Designing a minibinder against a DUF1508 domain-containing protein

The target is a DUF1508 domain-containing protein from Micromonosporaceae.

Target sequence: MSNLRFEVHDSGSVAQPYYWRIVGRNGYDVLARSETLVRKEHALEMARLLKTSARQLRFEVFRSNAGYQPWSWRVWADNNKILISASETYTSHSAANAAAESVKGNAWSAEIVDKTRSAASSSARW

Starting binder sequence: QDDDEEFEFMMSQFARIFEELVQELDDILESGDDSDDSAEKLAEVLANLAELLEHERDFLRDYAKQ

Structure prediction before any mutation:
Amino acid sequence: MSNLRFEVHDSGSVAQPYYWRIVGRNGYDVLARSETLVRKEHALEMARLLKTSARQLRFEVFRSNAGYQPWSWRVWADNNKILISASETYTSHSAANAAAESVKGNAWSAEIVDKTRSAASSSARW
Amino acid sequence: QDDDEEFEFMMSQFARIFEELVQELDDILESGDDSDDSAEKLAEVLANLAELLEHERDFLRDYAKQ
Repeated sequence: MSNLRFEVHDSGSVAQPYYWRIVGRNGYDVLARSETLVRKEHALEMARLLKTSARQLRFEVFRSNAGYQPWSWRVWADNNKILISASETYTSHSAANAAAESVKGNAWSAEIVDKTRSAASSSARW
Repeated sequence: QDDDEEFEFMMSQFARIFEELVQELDDILESGDDSDDSAEKLAEVLANLAELLEHERDFLRDYAKQ
């Protein structure tokens, strides 16, 4: 049984070159994604905050649209600041809530991984 | 200024979560319940607090290095 993985990635944006995401226990499904961020270190700190403190963070299930899959979830930091948002939508409140609760319950065991290009190239020697 | 904003963001989270954990700890201790279940809840709160404080320590050390 694999752990959740919290991954930091290059975003492709010059101004905000980083984001982080949650990959499901199957290793394939992207469950949530952050906004783009200026600093990699901030993405790593946000991920660690979720890992250590999920029980104390507010998970919100909400209607994100009026379509076939209108439900989603997100994790709030303090007032008006979102830590990370689900990257999928769901057909029911119950399905969205189950997804959010699964992340909340399994965050403690997540592996935090730096998947950025700077991590891959940082050890080069000439 | 992005550094200041990120610093304030993280410090705000550490402070709020610390206060919540301390309140949870206080509630457990004030209940007077000395059951095994109560002891396990106490241990979990203490572990969460330790992890939060370790994160805050590491964050502050890294900030001081820049």

All structures and binding changes described here are computed predictions, not experimental observations.

1. Q: With the binder substitutions Phe9→Leu, Phe14→Ile, Glu51→Tyr and Glu54→Pro, how does predicted affinity compare with that of the template, the best design so far?
A: It falls far short, and the starting design remains the template. There, Phe9 in the binder's first helix nestles among target His42, Ala77, Lys81 and Leu83, while Glu51 in its second helix meets target Thr52. The variant cannot be placed reliably. Leucine may fill the Phe9 site poorly, or proline may disrupt the second helix.

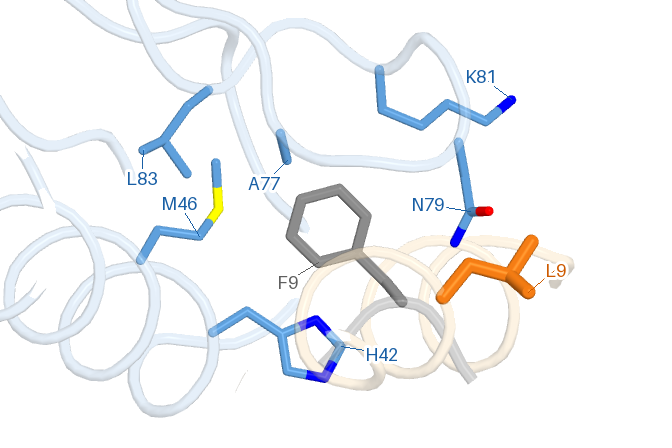
Phe9→Leu beside target His42, Ala77, Lys81 and Leu83, with the old side chain gray, the new one orange and target residues blue. Only one of the repeated predictions is pictured each time, with dashes for its possible hydrogen bonds; the text goes by what most predictions agree on, which may be fewer bonds.

2. Q: What is the binding outcome of Glu6→Tyr and Gln13→His, both in the first helix?
A: Predicted binding is greatly impaired. Binder Tyr6 gains a hydrogen bond to target Glu45 but gives up the salt bridge to target Arg39. Binder His13 still touches target Leu49, but bonds to target Ser53 instead of the backbone of target Asp78. Binder Phe9 and Met10 also lose packing, which suggests that the helix sits less snugly.

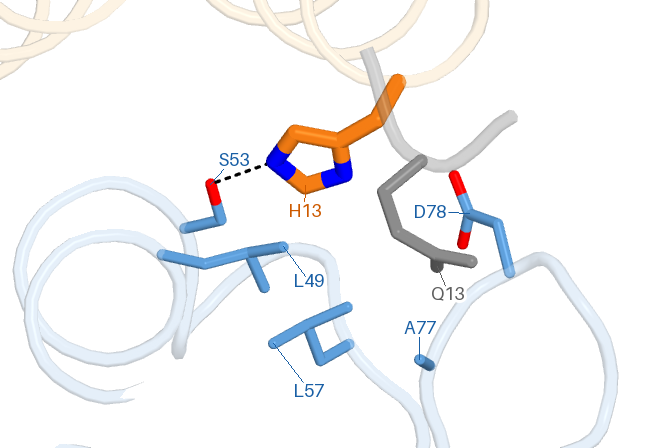
Gln13→His with target Leu49, Ser53, Ala77 and Asp78.

3. Q: Could Phe9→Glu and Asp58→Gln, one in each helix, cost the binder some of its grip?
A: Yes, the modelled grip loosens sharply, and no dependable bound arrangement emerges. Glutamate puts a charge where an aromatic ring lies against the target, and neutral glutamine cannot keep the salt bridge from binder Asp58 to target Arg48. Either change could be responsible.

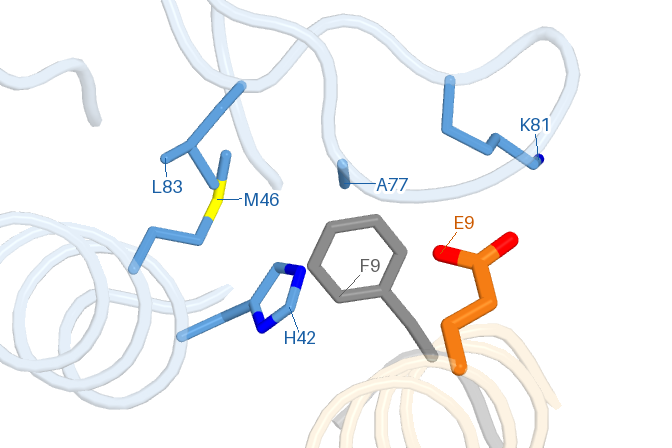
Phe9→Glu overlaid on the template's pose, near target His42, Ala77, Lys81 and Leu83.

4. Q: How do Gln13→Met and Ile17→Ser, midway along the first helix, affect the bound state?
A: The computed bound state is strongly destabilised, and its geometry is uncertain. Methionine cannot reproduce glutamine's side-chain hydrogen bond to the backbone of target Asp78. Serine is probably too small and polar to replace isoleucine against target Ser53 and Gln56.

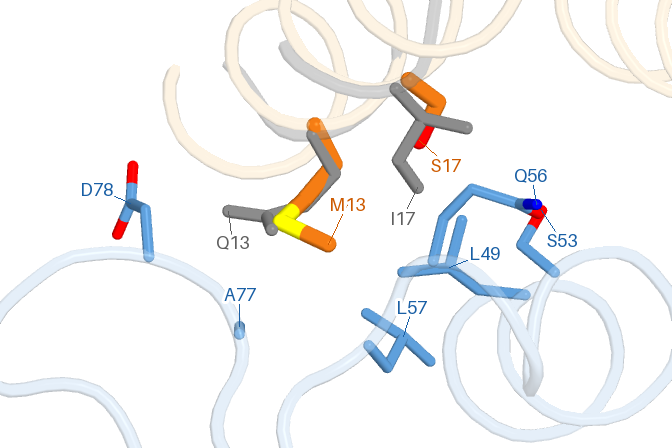
Gln13→Met and Ile17→Ser overlaid on the template's pose, near target Leu49, Ser53, Gln56 and Asp78.

5. Q: How does a variant with Glu6→Met and Phe14→Val compare with the template in affinity?
A: It is predicted to fall well below the template and finds no convincing placement. In the template's first helix, Glu6 pairs with target Arg39, while Phe14 only grazes target Leu49. Losing the charge pair may matter, as may valine's smaller size and weaker preference for helices.

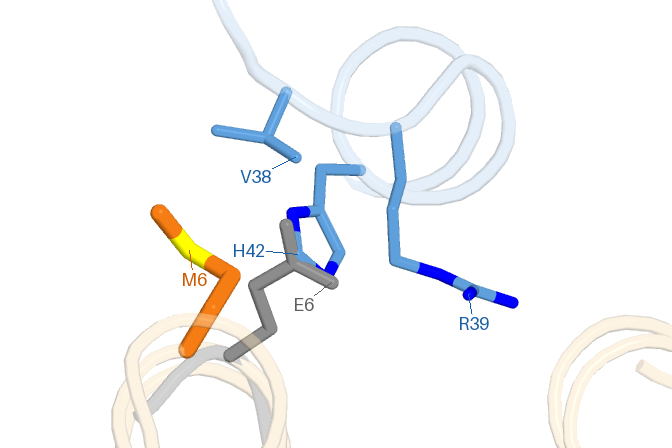
Glu6→Met with target Val38, Arg39 and His42.

6. Q: What happens to binding with Met10→Leu and Glu20→Asp in the first helix?
A: Computed binding is severely impaired. Binder Leu10 retains methionine's contacts with target His42 and Glu45 and adds target Met46. Binder position 20 only brushes target Gln56 with either side chain. The contacts do not explain the decline.

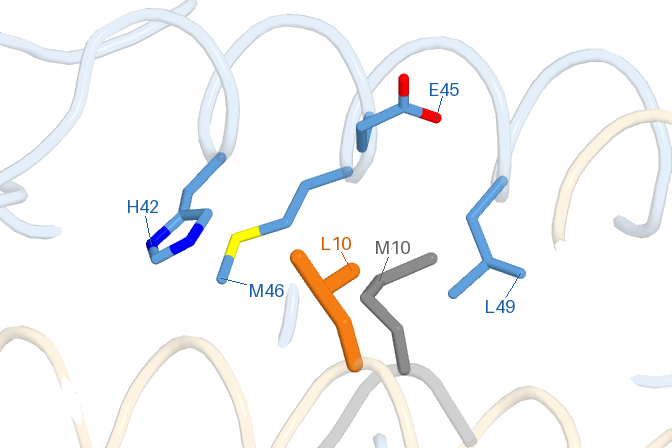
Met10→Leu with target His42, Glu45, Met46 and Leu49.

7. Q: Could Phe9→Tyr, His55→Lys, Asp58→Gly and Phe59→Arg weaken the binder's grip?
A: Yes, the predicted grip loosens greatly, leaving the new contacts unknown. In the template's second helix, His55 and Phe59 rest on target Glu45, and Asp58 pairs with target Arg48. Glycine removes that pair and may weaken the helix, while the new positive charges could repel target Arg48. Tyrosine also adds a hydroxyl that the site around binder position 9 may not accommodate.

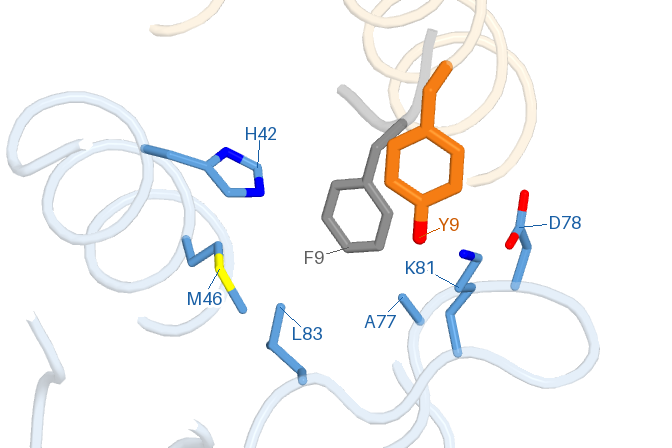
Phe9→Tyr overlaid on the template's pose, near target His42, Ala77, Lys81 and Leu83.

8. Q: What is the impact of Ser12→Ala, Arg16→Lys, Glu51→Arg and Asp58→Leu on the bound state?
A: The modelled bound state is much less stable. In the binder's first helix, position 12 loses its hydrogen bond to target Asp78, and position 16 its bond to the backbone of target Gln56. In the second, Arg51 scarcely reaches target Thr52, and Leu58 trades the salt bridge with target Arg48 for contact with target Trp126. Binder Glu24 also parts from target Arg55. The new packing apparently cannot repay these polar losses.

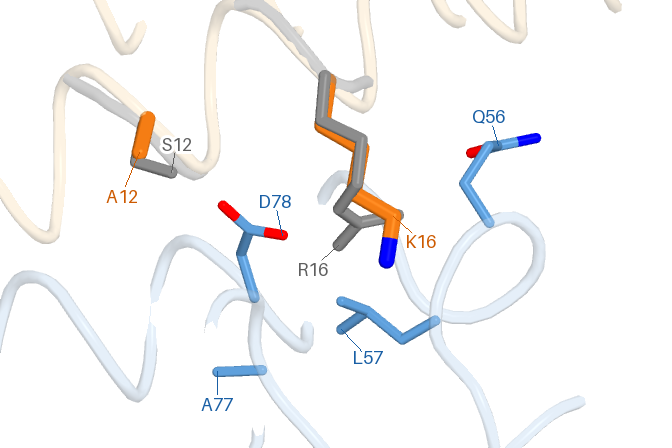
Arg16→Lys and Ser12→Ala with target Gln56, Leu57, Ala77 and Asp78.

9. Q: How does affinity with Glu24→Ala and His55→Glu, one in each helix, compare with the template's?
A: Predicted affinity falls far short, with no trustworthy pose. Alanine removes the salt bridge to target Arg55. Glutamate replaces a histidine that hydrogen-bonds to target Glu45, so it plausibly brings like charges together.

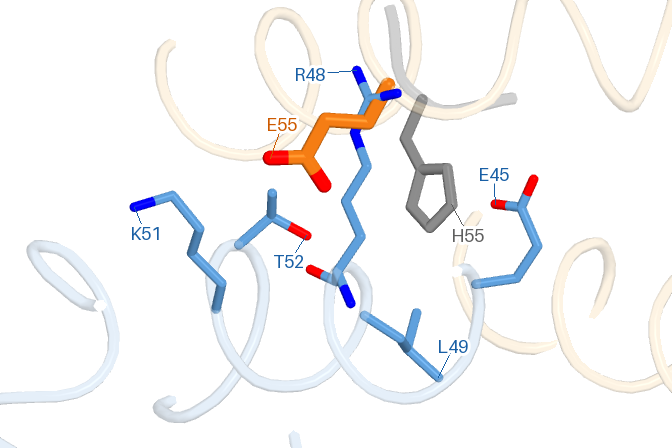
His55→Glu overlaid on the template's pose, near target Glu45, Arg48 and Leu49.

10. Q: What is the binding outcome of Ser12→Arg and Phe59→Val?
A: Predicted binding improves, and this variant becomes the template. In the first helix, binder Arg12 turns a hydrogen bond with target Asp78 into a salt bridge. In the second, binder Val59 still reaches target Glu45, although binder His55 loses its hydrogen bond to that residue. The new charge pair is a plausible source of the gain, but neither substitution is tested alone.

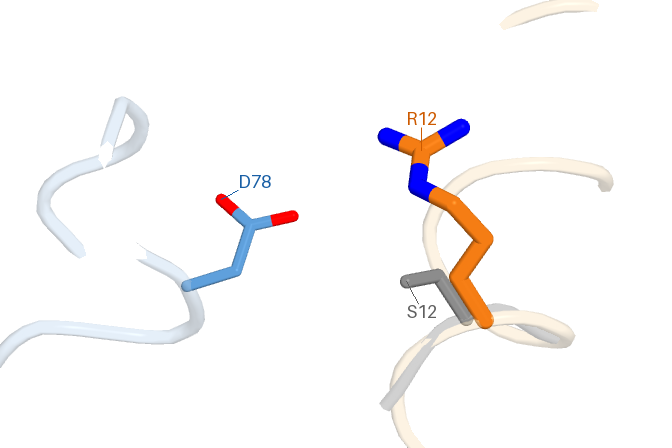
Ser12→Arg with target Asp78.

11. Q: Could Asp2→Glu, Phe9→Met, Glu20→Ser and Leu21→Tyr, all in the first helix, cost the binder some grip?
A: Yes, the computed grip is far looser. Binder Ser20 gains a hydrogen bond to target Gln56, and binder Tyr21 one to the backbone of target Thr52. However, binder Met9 keeps only target Lys81, losing target His42 and Ala77, and binder positions 2, 6 and 10 also lose packing. The gains at one end of the helix seem unable to offset the losses at the other.

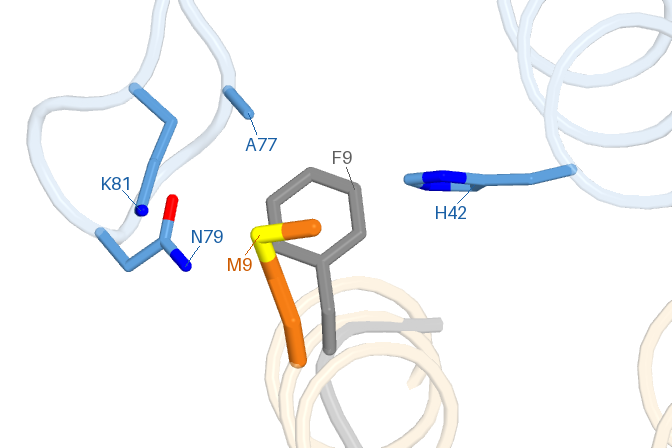
Phe9→Met with target His42, Ala77, Asn79 and Lys81.

12. Q: How do Asp2→His and Glu20→Gln in the first helix affect the bound state?
A: Its predicted stability is essentially unaltered, so the template stays. Histidine lies against target Val38 as aspartate does. Binder Gln20 sits closer to target Gln56 and binder Phe14 to target Leu49, while binder Arg16 loses its bond to the backbone of target Gln56. These small changes may cancel.

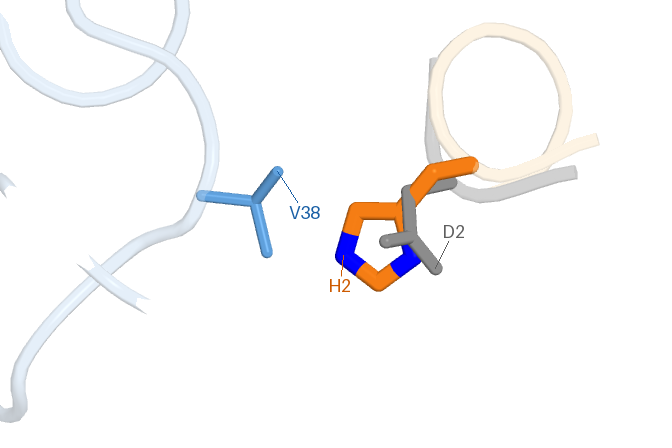
Desp2

13. Q: How does a variant with Glu6→Asp, Val45→Phe, Glu51→Thr and His55→Tyr compare with the template in affinity?
A: It is predicted to fall short. Binder Asp6 keeps the salt bridge to target Arg39 but packs less against it. In the binder's second helix, Phe45 makes no lasting target contact, Thr51 still meets target Thr52, and Tyr55 bonds to the backbone of target Glu45. Binder positions 55 and 59 both stop packing against that glutamate, perhaps because tyrosine's bulk shifts the helix.

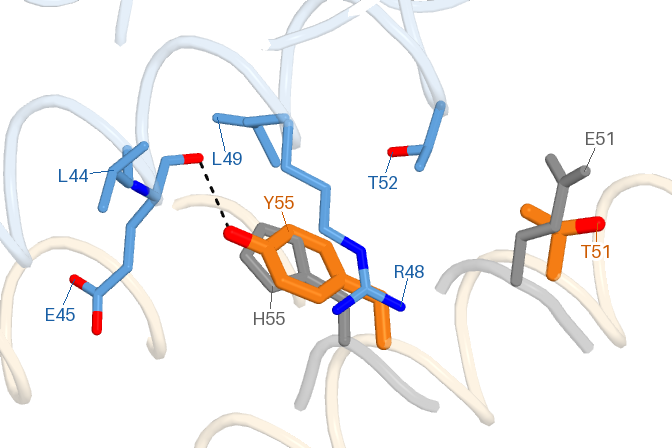
His55→Tyr and Glu51→Thr with target Glu45, Arg48, Leu49 and Thr52.

14. Q: What happens to binding with Asp3→Asn and Leu52→Tyr?
A: Modelled binding is greatly impaired, and the binder's position is unresolved. Asparagine removes a negative charge from the start of the first helix, beside target Arg39. Binder Leu52 in the second helix only skims target Ser53, so a larger tyrosine might crowd either the interface or the binder's own core.

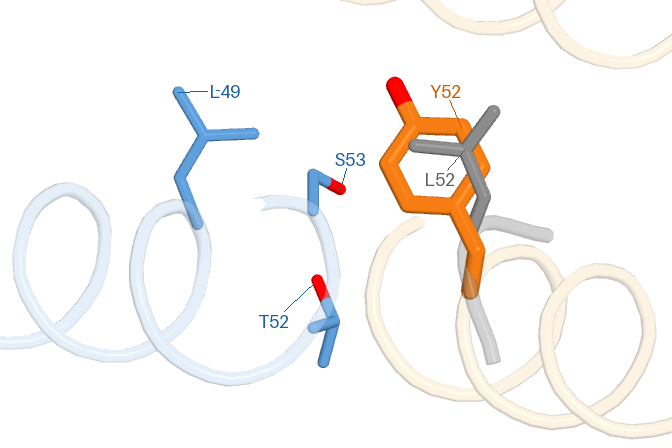
Leu52→Tyr overlaid on the template's pose, near target Leu49, Thr52 and Ser53.

15. Q: Could Glu6→His, Ile17→Leu, Glu54→Tyr and His55→Leu weaken the binder's grip?
A: No, the predicted grip tightens, and all four enter the template. Binder His6 gives up target Arg39, lies against target His42 and Met46, and hydrogen-bonds to target Glu45. Binder Leu17 gains a backbone hydrogen bond with target Gln56, to which binder Glu20 now also bonds. Binder Tyr54 stays peripheral. Binder Leu55 keeps histidine's contacts, and may better suit target Leu49 and the hydrocarbon stems of target Glu45 and Arg48. No single substitution can take the credit.

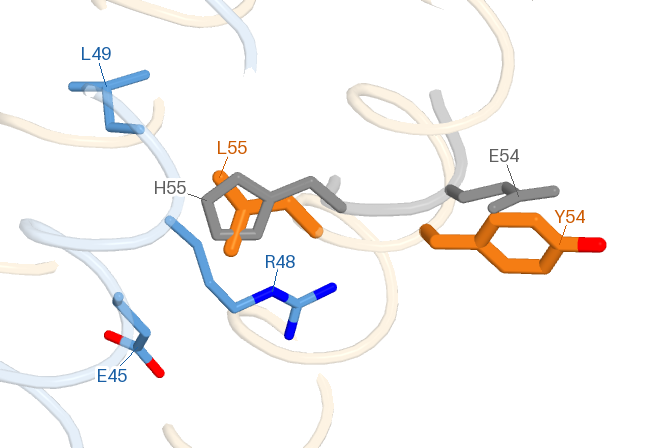
His55→Leu and Glu54→Tyr with target Glu45, Arg48 and Leu49.

16. Q: What is the impact of His6→Phe and Val59→Phe, one in each helix, on the bound state?
A: The computed bound state is strongly destabilised. Binder Phe6 has the same neighbours as histidine but cannot hydrogen-bond to target Glu45, which binder position 59 still touches. Farther away, binder Leu17 and Glu20 lose their bonds to target Gln56. The larger rings may shift the binder, though their separate effects are unknown.

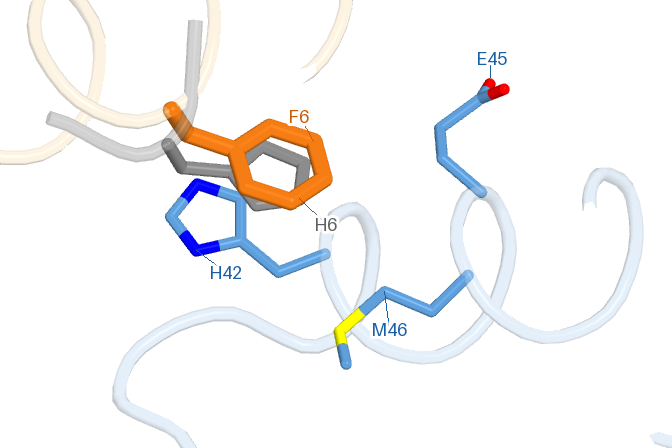
His6→Phe with target His42, Glu45 and Met46.

17. Q: How does affinity with Phe9→Gln, Leu17→Gln, Glu24→Asp and Leu55→Arg compare with the template's?
A: Expected affinity is far lower, and no clear binding mode appears. Nonpolar contact residues on both helices become polar or charged. Arginine at binder position 55 would face target Arg48, inviting repulsion, and the shorter binder Asp24 may struggle to reach target Arg55.

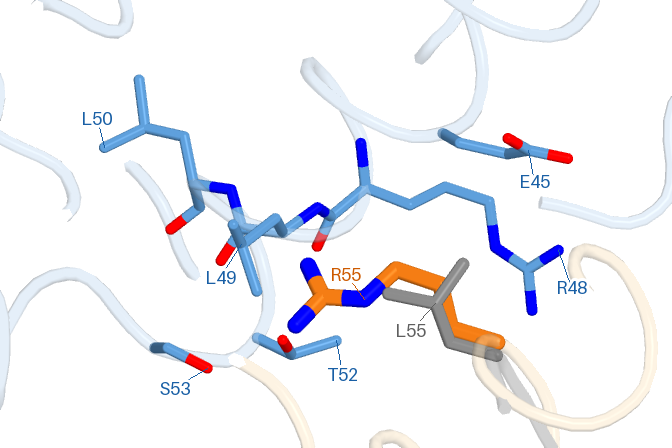
Leu55→Arg overlaid on the template's pose, near target Glu45, Arg48 and Leu49.

18. Q: What is the binding outcome of Glu44→Phe and Gln66→Met?
A: Predicted binding improves, and both substitutions are kept. In the second helix, binder Phe44 exchanges a salt bridge with target Arg55 for packing against target Arg55 and Trp108. Binder Ala47, Asn48 and Glu51 also close around that tryptophan. At the binder's tail, Met66 touches target Arg39 as glutamine does. The new aromatic patch seems the likelier cause, although the pair is not separated.

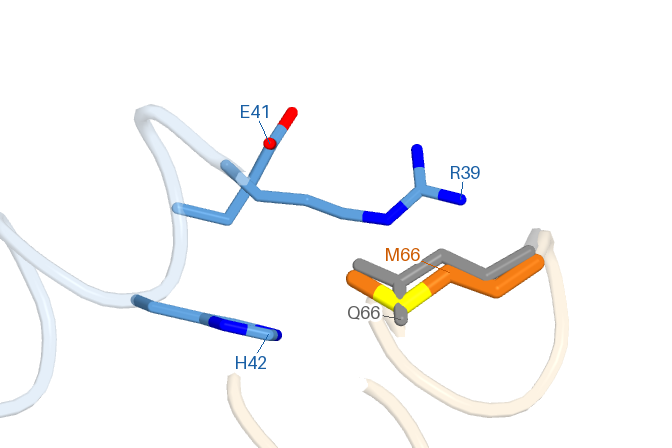
Gln66→Met with target Arg39, Glu41 and His42.

The best design overall comes from trial 18 and is predicted to bind far better than the start, with a confidently modelled interface. It carries Glu6→His, Ser12→Arg, Ile17→Leu, Glu44→Phe, Glu54→Tyr, His55→Leu, Phe59→Val and Gln66→Met.

Final binder sequence: QDDDEHFEFMMRQFARLFEELVQELDDILESGDDSDDSAEKLAFVLANLAELLYLERDVLRDYAKM

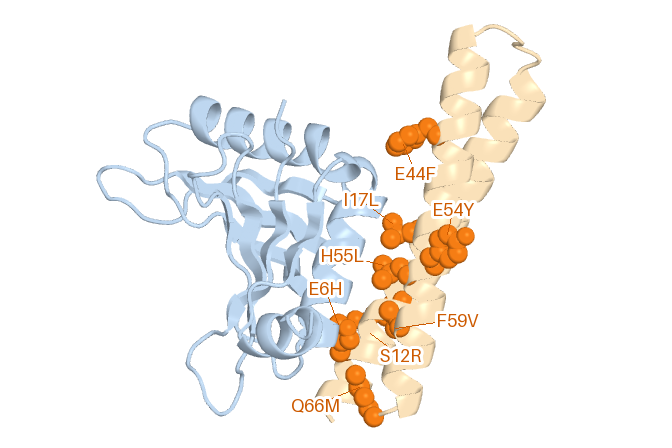
The final complex, with the target pale blue, the binder pale orange and side chains that differ from the start as orange spheres.

Every trial combines substitutions, so what this target wants at any one position is an inference. On the binder's first helix, the predictions favor an aromatic Phe9 against target Ala77 and Lys81, a flexible Met10 over target Glu45 and Leu49, and a positive Arg12 and hydrogen-bonding Gln13 at target Asp78. Binder position 6 suits histidine, which both packs and bonds to target Glu45, although the tyrosine variant shows that this bond alone is no guarantee. Binder Leu17, Glu20 and Leu21 surround target Gln56, and acidic binder Asp3 and Glu24 pair with target Arg39 and Arg55, respectively.

On the binder's second helix, the predictions favor an aromatic residue at 44 beside target Trp108, leucine at 55 over target Leu49, an acid at 58 for target Arg48, and a compact valine at 59. They disfavor variants that replace binder Phe9, make position 17 polar, put a charge at 55, strip the polar links to target Asp78 and Arg48, or bring proline or glycine into the second helix.